Design review: a minibinder against a bacterial GntR-family transcriptional regulator

The binder covers a surface made of two target helices, the loop that joins them and the edge of a nearby strand pair. GntR-family regulators are DNA-binding proteins that control bacterial genes. Every structure and every outcome below was computed; none was checked by experiment, so whether any of these designs binds is unknown.

Target sequence: MFTVDPKSSLPIYEQLVAQIIRAIARGLLRSGEQMPSVRELASTLLVNPNTVSRAYQELESRNFIVTMRGKGSFISDLPIEHVKQAAILPHVQTLCTVANELSISNADLYQLLIQTREDSSC
Starting minibinder sequence: SRRRLRRAELALARLAALFLDLRGEEELAERVLEVFMRGSLEEIREAFSREELRRIAEMLEPGVESIEESATFSEEEKEEARRYFREVRALAER

Folding the sequences together gives this model.
């Protein structure tokens, strides 16, 4: 069962895109490996095939996958650091938005980030 | 026990891990990738509970279907995927 964040305002296909990008960044699929078909992924996740198809179109438009007619979709040859940056970017954007709303200075924000990472890595 | 996985077996293991991850089983997905890459059915049996093996086998099946539909796997490789799935499924049934 596909996990949707009920608190997110993002369309389901964008949530799927974000999760696939994170999966690539974590090494579950590597460059040149084949994505499952739209039909098979939709069936496995119990989501509308149109949602999966739209997610694949978005991944392709951002060069995370390449579709080869008659053969399927494959993970693009992108540097892993590029994929990791893409995976974290939406979270950074949310953080910046909230920090601006609360008038948190860059100095205080950087301090919070450092402390949060130290607490989590232990 | 450290044998190299055949191409179809590797693809199947990675698809199962992807499906588990996207279904919210992120920790199990990582363990599947780590353990299956070692290439030994004995290590797989030892690393996972019977319940975990059932869930893994559930996600290996759609992986086999994806490989069956692929234009880039040979008939021999598709047979290898089917065989590997049956071997792992048998571990869940013991």
């Amino acid at each position: 069962m596909f996990t949707v964040d009920p608190k997110s305002s993002l369309p389901i296909y964008e949530q799927l895109v974000a999760q696939i990008i994170r999966a690539i960044a974590r090494g579950l699929l590597r460059s040149g490996e084949q994505m499952p078909s739209v039909r098979e992924l939709a069936s496995t996740l119990l989501v509308n095939p149109n949602t999966v198809s739209r997610a694949y179109q978005e991944l392709e438009s951002r060069n995370f996958i390449v579709t080869m007619r008659g053969k399927g979709s494959f993970i693009s040859d992108l540097p892993i650091e590029h994929v990791k940056q893409a995976a974290i970017l939406p979270h950074v954007q949310t953080l910046c938005t909230v920090a601006n709303e609360l008038s948190i200075s860059n100095a205080d924000l950087y301090q919070l980030l450092i402390q949060t990472r130290e607490d989590s890595s232990c | 026990s450290r044998r190299r996985l055949r191409r179809a077996e590797l693809a199947l293991a990675r698809l199962a891990a992807l499906f588990l991850d996207l279904r919210g089983e992120e920790e199990l997905a990582e363990r599947v990738l780590e353990v299956f890459m070692r290439g030994s059915l004995e290590e797989i049996r030892e690393a996972f509970s019977r319940e975990e093996l059932r869930r893994i086998a559930e996600m290996l099946e759609p992986g086999v279907e994806s490989i069956e539909e692929s234009a880039t796997f040979s008939e021999e490789e598709k047979e290898e995927a089917r065989r590997y799935f049956r071997e792992v499924r048998a571990l869940a049934e013991r």

On the target, the first helix offers L16, Q19, I20 and the arginines R22 and R26. The joining loop runs through L28, E33, Q34 and P36, and the next helix adds E40, L41, T44 and L45. K71 and F74 sit on the strands. The binder's helix 1 lies across the middle of this surface, helices 2 and 4 flank it, and a loop at 70–72 reaches the strands. The starting design was the first lead.

1. The first variant combined R23→P and E69→K. Binder R23, on helix 1, lay against target M1 and hydrogen-bonded to the backbone of T44. Binder E69, on helix 4, hydrogen-bonded to S37 and paired with R39, though close to the like-charged E40. Scoring of the pair against the target placed it far below the current lead, as a prediction. No reliable modelled placement came with it, so new contacts could not be read. Proline fits poorly inside a helix, which may have contributed. The lead stayed as it was.

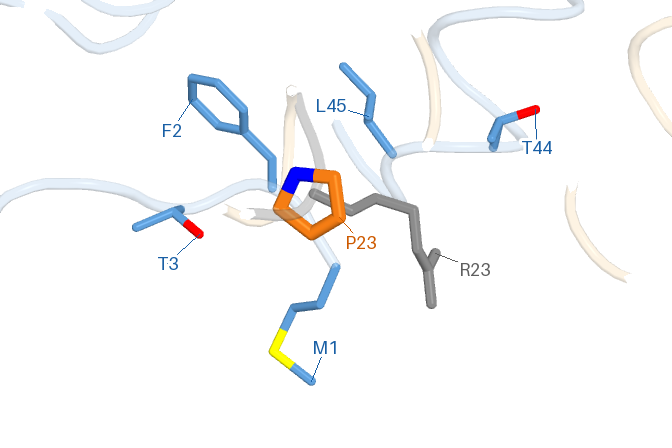
Close-up of R23→P laid onto the earlier design's pose, with the old side chain gray, the new one orange and target residues M1, T44 and L45 among those in blue. These views use one predicted model apiece and draw its polar contacts as dashes; only those that persist from model to model count as bonds in the text.

2. Next came L22→F with A29→Y. Binder L22, on helix 1, nestled against target Q19, I20 and L45; A29, on helix 2, only grazed L28. After these edits, the binder was predicted to hold on to the target far more loosely than the current lead did. The model gave no dependable interface. Both new side chains are much bulkier, and crowding is a plausible cause, but the edits were not separated. Neither was kept.

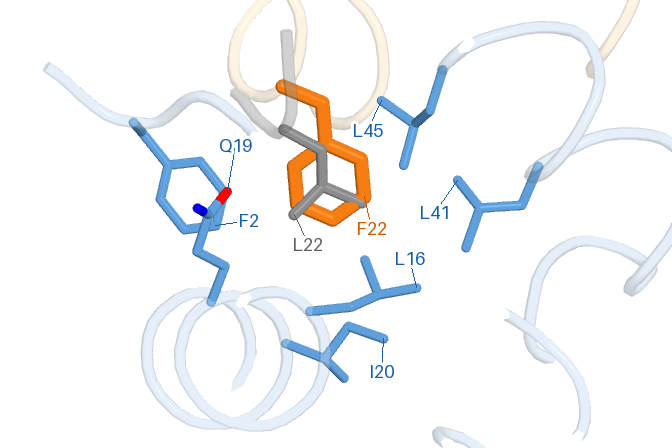
Close-up of L22→F beside target residues Q19, I20, L41 and L45.

3. This variant carried L10→P and R14→H, both on helix 1. L10 had no lasting target contact. R14 was busy: it hydrogen-bonded to the backbone of target G27 and L28, formed a salt bridge with E33 and lay along R30 despite the like charge. Once the edits were introduced, the predicted interaction between binder and target weakened greatly, and again no trustworthy pose emerged. Histidine is shorter than arginine and usually less charged, so it probably served E33 less well; the proline may also have hurt. The lead was unchanged.

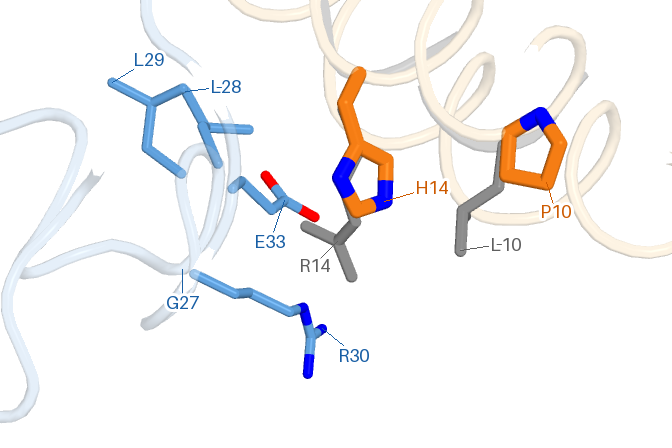
Close-up of R14→H and L10→P near target residues G27, L28, R30 and E33.

4. R14→A was then paired with R23→Q. The first removed the arginine that served G27, L28 and E33; the second replaced the one beside M1 and T44. Our calculations indicated that the pair strongly disfavored complex formation with the target. The new contacts could not be modelled with confidence. Alanine has neither the charge nor the length to replace R14, a likely part of the loss. Both edits were dropped.

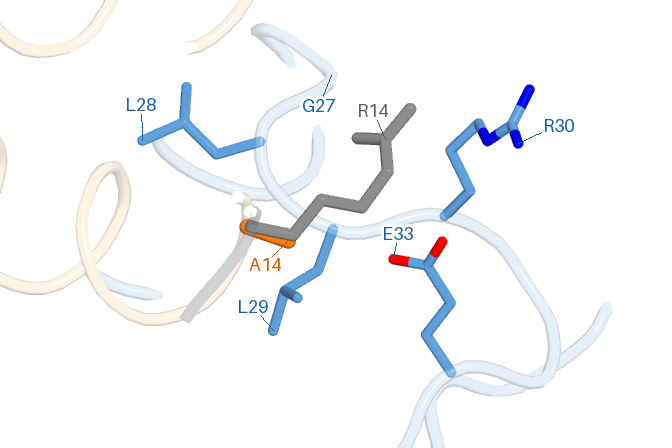
Close-up of R14→A laid onto the earlier design's pose, near target residues G27, L28, R30 and E33.

5. L15→M and P62→H came together. L15, on helix 1, touched target P36, and P62, on helix 4, rested on E40. Edited this way, the binder was predicted to bind the target more strongly, and both edits were carried forward in a new lead. M15 reached Q34 as well as P36, while H62 hydrogen-bonded to E40 and met T44. R14 also gained contact with L29 and E33, and L22 with L41. A polar side chain beside acidic E40 seems a better match than proline, though the share of each edit is unknown.

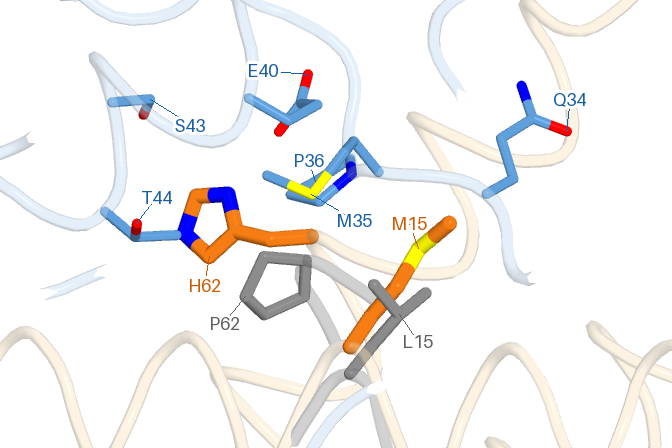
Close-up of P62→H and L15→M near target residues Q34, P36, E40 and T44.

6. On that lead, D21→E was combined with L22→R. Binder D21 formed a salt bridge with target R26 and touched L28; its neighbor L22 sat among Q19, I20, L41 and L45. Scoring of the variant against the target placed it, by prediction, far below the current lead. It had no pose firm enough to interpret. D21→E kept the charge, whereas L22→R put a charge where leucine had met I20, L41 and L45, so the arginine is the likelier problem. The lead stood.

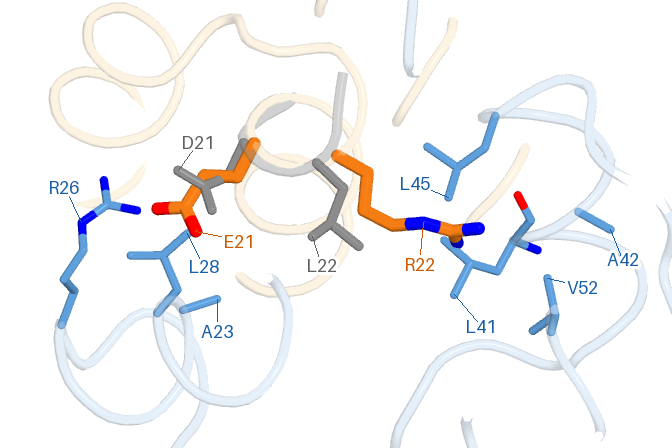
Close-up of L22→R and D21→E laid onto the earlier design's pose, near target residues R26, L28, L41 and L45.

7. L10→M and F19→Y followed, both on helix 1. L10 only brushed target E33, while F19 filled a spot between P36, L41 and T44. After these edits, the binder was predicted to hold on to the target much more loosely than the current lead did. Y19 kept all three of F19's contacts, and H62 even added S43 and a hydrogen bond to T44. R14 lost L29, L22 lost L41, and R23 lost a backbone-to-backbone hydrogen bond with M1. Tyrosine's extra hydroxyl may suit this largely greasy spot poorly. Neither edit was kept.

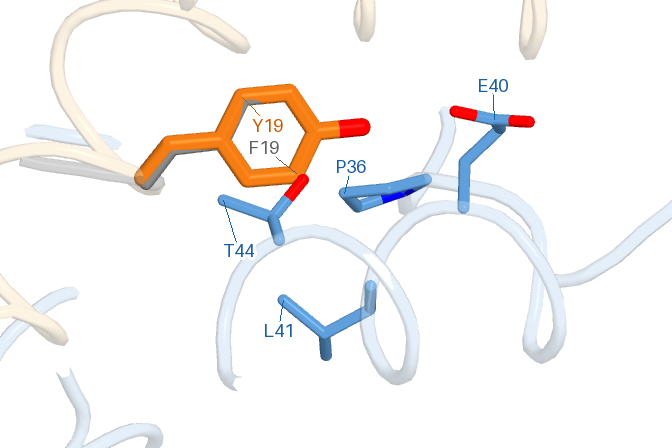
Close-up of F19→Y near target residues P36, L41 and T44.

8. R23→Q returned, now with S70→A. R23 touched target M1, shared a backbone-to-backbone hydrogen bond with it and bonded to the backbone of T44; S70, in the loop after helix 4, hydrogen-bonded to Q34. Once the edits were introduced, the predicted interaction persisted essentially unaltered. Q23 kept its contact with M1 and its bond to T44, while A70 only skimmed Q34 and K71. Glutamine is still polar, which may be all T44 needs here. With no clear gain, the lead was retained.

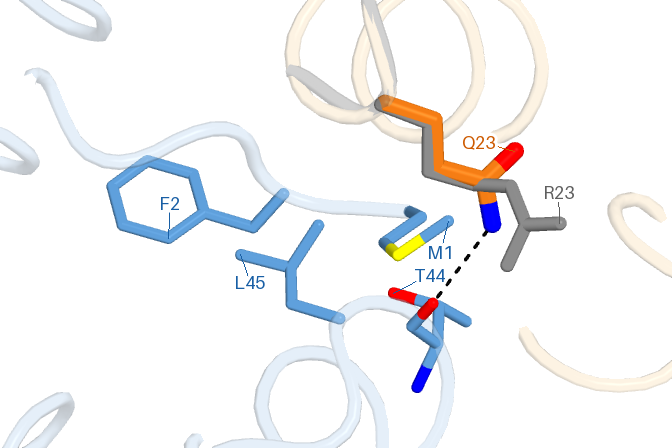
Close-up of R23→Q near target residues M1, T44 and L45.

9. R14→M was tried with R23→L, taking both arginines out of helix 1. R14 still held the backbone of target G27 and L28 and paired with E33; R23 still served M1 and T44. Our calculations indicated that the pair strongly disfavored complex formation with the target, and no usable interface was modelled. Methionine has length but no charge for E33, a probable weakness, although R23→L was not tested apart from it. The lead did not change.

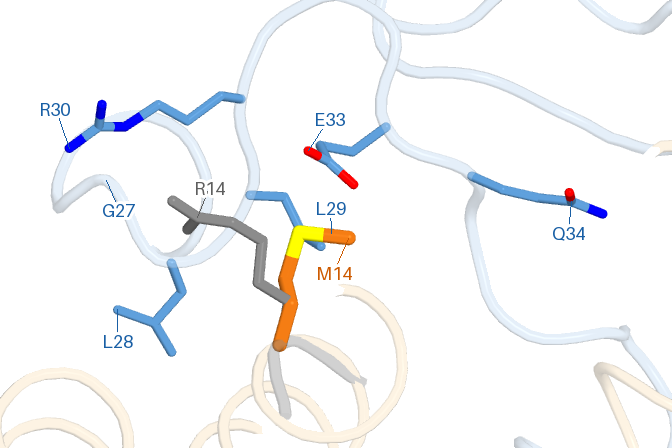
Close-up of R14→M laid onto the earlier design's pose, near target residues G27, L28, R30 and E33.

10. On helix 2, E26→T was joined by A29→V. E26 formed a salt bridge with target R22, and A29 grazed L28. With both edits, the lead was predicted to bind the target far less strongly. T26 had no lasting contact, V29 settled against L28, and R14 lost its contact with L29. Losing a negative charge beside R22 may have cost something, but the contacts do not explain so large a drop. Both edits were set aside.

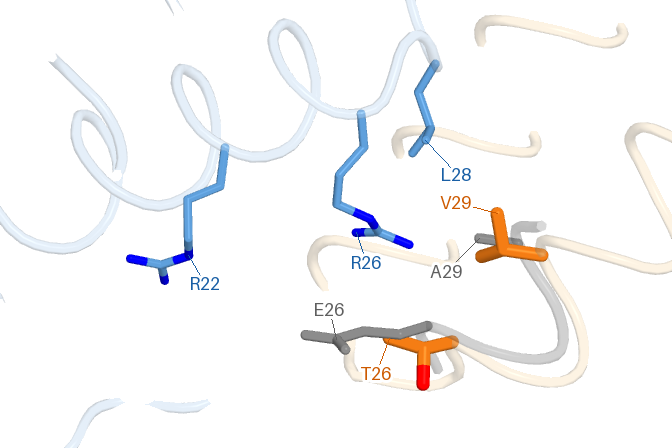
Close-up of E26→T and A29→V near target residues R22, R26 and L28.

11. D21→E came back, this time with S66→I. D21 held target R26 and L28; S66, on helix 4, hydrogen-bonded to S37 through both its side chain and its backbone, and lay against P36 and E40. Scoring of the variant against the target placed it, by prediction, far below the current lead, without a pose that could be relied on. Isoleucine cannot hydrogen-bond through its side chain, which would leave S37 less well served. The lead remained.

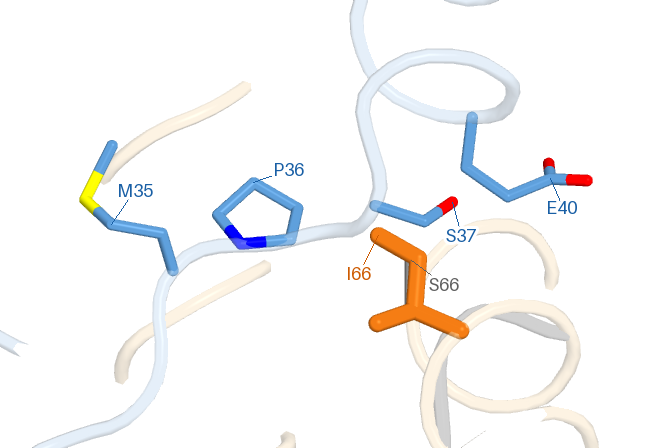
Close-up of S66→I laid onto the earlier design's pose, near target residues P36, S37 and E40.

12. L10→K and L22→Q were tested together on helix 1. L10 skimmed target E33, and L22 sat among Q19, I20, L41 and L45. After these edits, the binder was predicted to hold on to the target far more loosely than the current lead did. No convincing placement was found. Glutamine is polar and a poor replacement for leucine beside I20, L41 and L45, the likelier fault of the two. Neither edit was adopted.

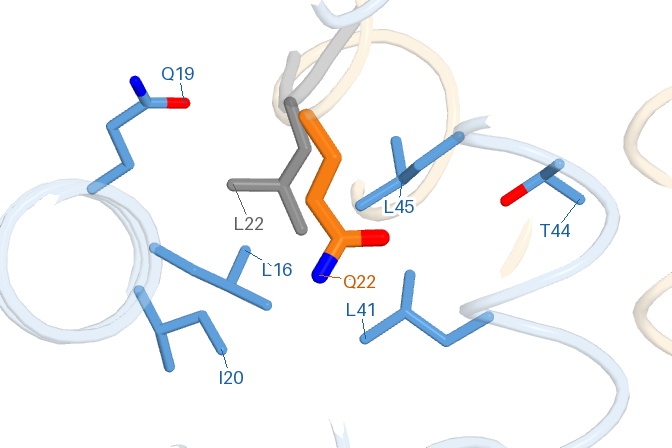
Close-up of L22→Q laid onto the earlier design's pose, near target residues Q19, I20, L41 and L45.

13. A11→I was paired with T72→M. A11, on helix 1, had no lasting target contact; T72, in the loop, hydrogen-bonded to Q34 and lay against K71 and F74. Once the edits were introduced, the predicted interaction weakened greatly. M72 kept K71 and F74 but lost the bond to Q34, since its side chain lacks a hydroxyl. R14 lost its packing against L29 and E33, and R23 its backbone bond with M1. How much came from A11→I is unclear. The lead was kept.

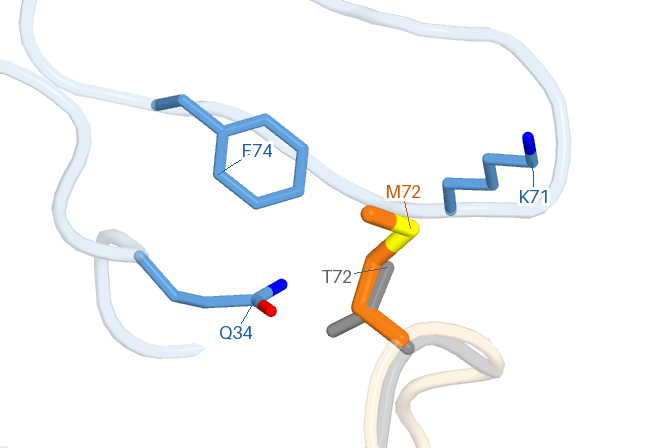
Close-up of T72→M near target residues Q34, K71 and F74.

14. Two acidic residues were removed at once, by E26→A and E69→G. E26 paired with target R22; E69 bonded to S37 and paired with R39, with E40 nearby. Our calculations indicated that the pair was roughly neutral toward complex formation with the target. A26 merely grazed R26, and G69 touched nothing steadily. Removing E69 also removed a like charge near E40, which may have offset the lost contacts. The lead was left as it was.

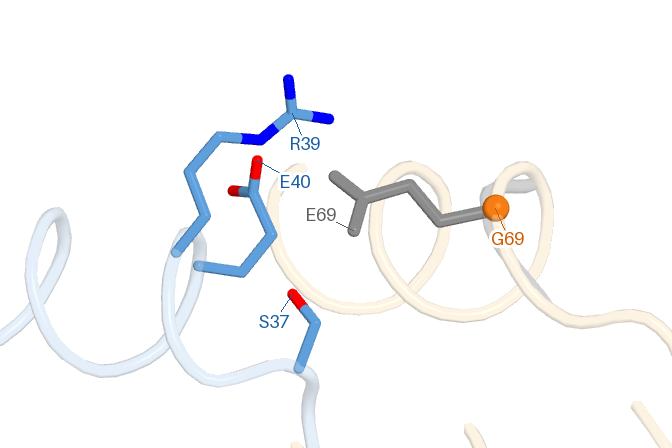
Close-up of E69→G near target residues S37, R39 and E40.

15. R23→Q appeared once more, with T72→S. R23 served target M1 and T44; T72 served Q34, K71 and F74. Edited this way, the binder was predicted to bind the target more strongly, and both edits joined the lead. Q23 kept M1 and T44 but not the backbone bond with M1. S72 kept every contact of T72, L18 gained M35, and A71 gained a backbone-to-backbone bond with G70. Serine is smaller yet keeps the hydroxyl, which may ease the fit.

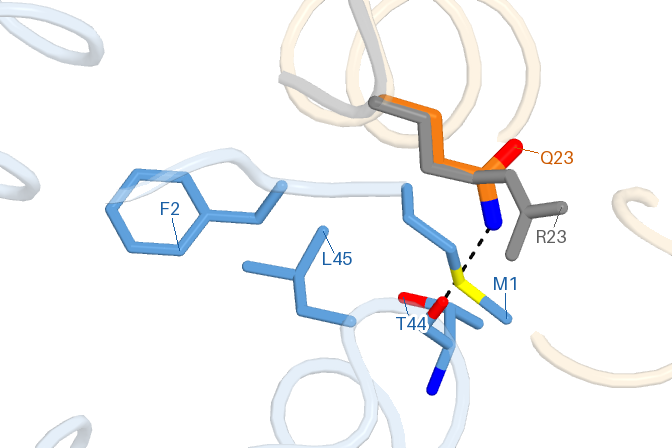
Close-up of R23→Q near target residues M1, T44 and L45.

16. On the new lead, L10→M was combined with E69→L. L10 brushed target E33, and E69 held S37 and R39 beside E40. Scoring of the variant against the target placed it about level with the current lead, as a prediction. M10 made no lasting contact, and L69 only skimmed S37 and G70. The charge at 69 therefore seems to add little overall. Neither edit was taken up.

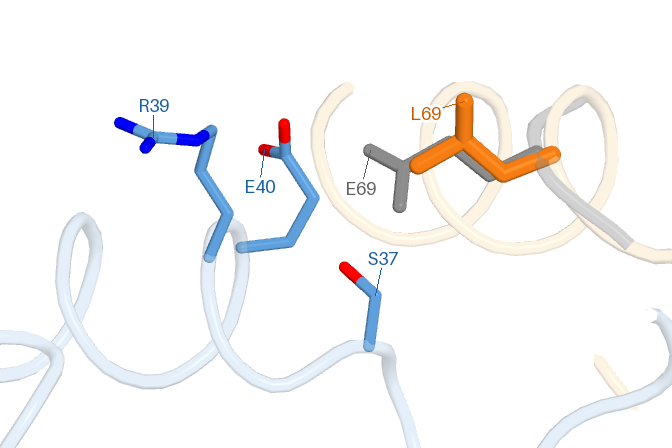
Close-up of E69→L near target residues S37, R39 and E40.

17. Helix 4 then received H62→E and S66→D. H62 hydrogen-bonded to target E40 and touched T44; S66 bonded to S37 and lay against P36. After these edits, the binder was predicted to hold on to the target far more loosely than the current lead did, with no interface modelled clearly enough to describe. Added negative charge near E40 would be expected to repel it. The lead was unaffected.

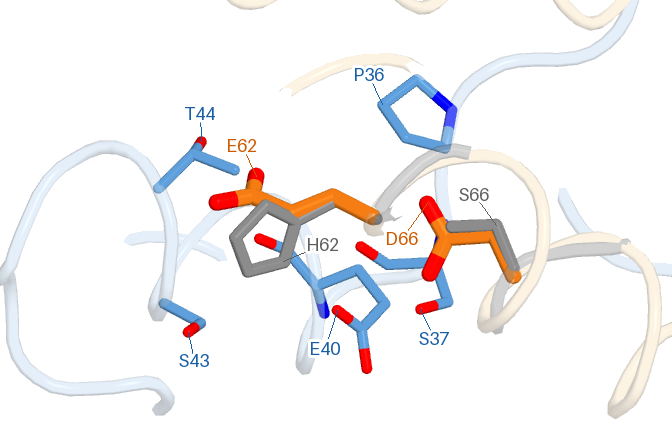
Close-up of S66→D and H62→E laid onto the earlier design's pose, near target residues P36, S37, E40 and T44.

18. L33→Y, on helix 2, was tried with S70→L. L33 lay against target L28; S70 hydrogen-bonded to Q34 and to the backbone of K71. Once the edits were introduced, the predicted interaction weakened greatly. Y33 kept L28 and gained a hydrogen bond to R30, but L70 only lay against Q34. R14 lost its bond to G27 and its contact with L29, and L18 lost M35. A larger, greasy side chain at 70 cannot replace serine's hydrogen bonds, though L33→Y may share the blame. The lead held.

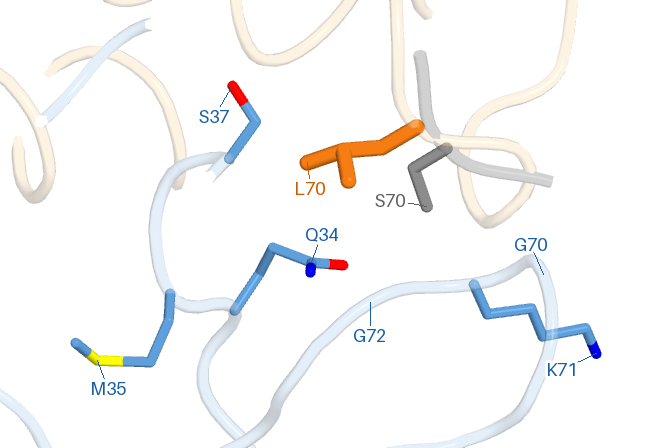
Close-up of S70→L near target residues Q34, G70 and K71.

19. M15→L, which reversed an earlier edit, came with D21→L. M15 touched target Q34 and P36; D21 paired with R26 and met L28. Our calculations indicated that the pair strongly disfavored complex formation with the target. L15 kept only P36, and L21 lay against A23 and L28. E26 picked up a salt bridge with R26, yet R14 lost its bonds to G27 and L28. Removing the negative charge at 21, opposite R26, is a likely part of the cost. Both edits were rejected.

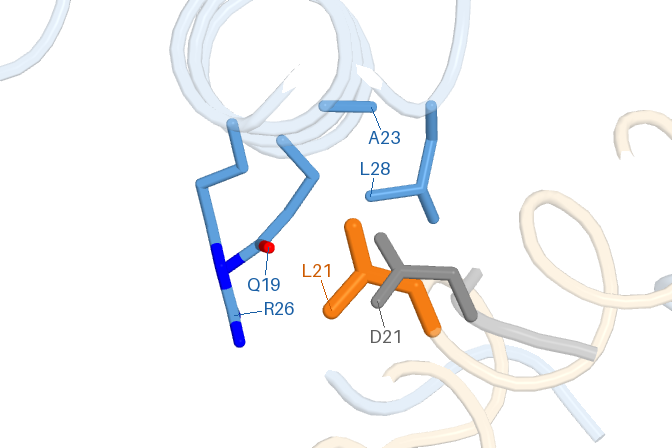
Close-up of D21→L near target residues A23, R26 and L28.

The overall best was the lead from variant 15, carrying L15→M, P62→H, R23→Q and T72→S. It was predicted to bind far better than the starting design.

Final minibinder sequence: SRRRLRRAELALARMAALFLDLQGEEELAERVLEVFMRGSLEEIREAFSREELRRIAEMLEHGVESIEESASFSEEEKEEARRYFREVRALAER

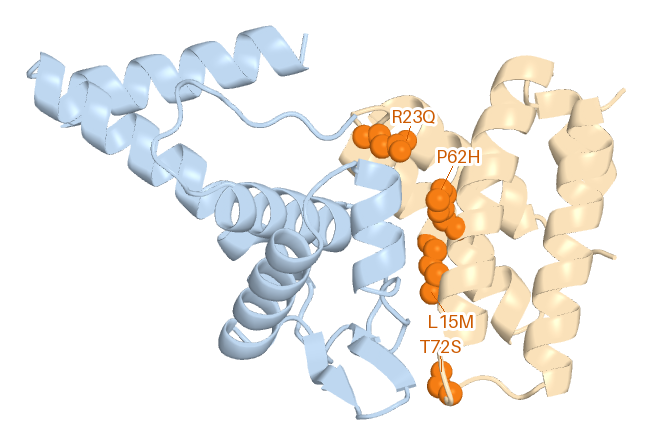
The whole final complex, with the target pale blue, the binder pale orange and the side chains that differ from the start shown as orange spheres.

What this target wants from a binder, as far as the predictions show, is a helix 1 that is greasy in the middle and charged where the target is charged. At 22 they favor leucine against target I20, L41 and L45: phenylalanine, arginine and glutamine all came with large losses, though always beside a second edit. At 19 they favor phenylalanine; tyrosine fell far behind, and its partner L10→M was harmless in another pairing. At 14 they favor arginine, for E33 and the backbone of G27 and L28; histidine, alanine and methionine all failed in pairs. At 21 an acid facing R26 looks best, with aspartate the safe choice, since glutamate was tested only beside doubtful partners.

Around that core, the predictions favor methionine at 15, histidine at 62 and a small hydroxyl residue at 72, preferably serine, but these gains came in pairs. Glutamine at 23 was tolerated. Serine at 66 is best left alone, as isoleucine and aspartate both accompanied large losses. At 70, alanine was tolerated, while leucine came with a large loss. Position 69 is forgiving: glycine and leucine each left the prediction about level, and lysine remains unresolved. Best avoided are polar or bulky replacements at 22, loss of the charge at 14 or 21, and extra acid near E40.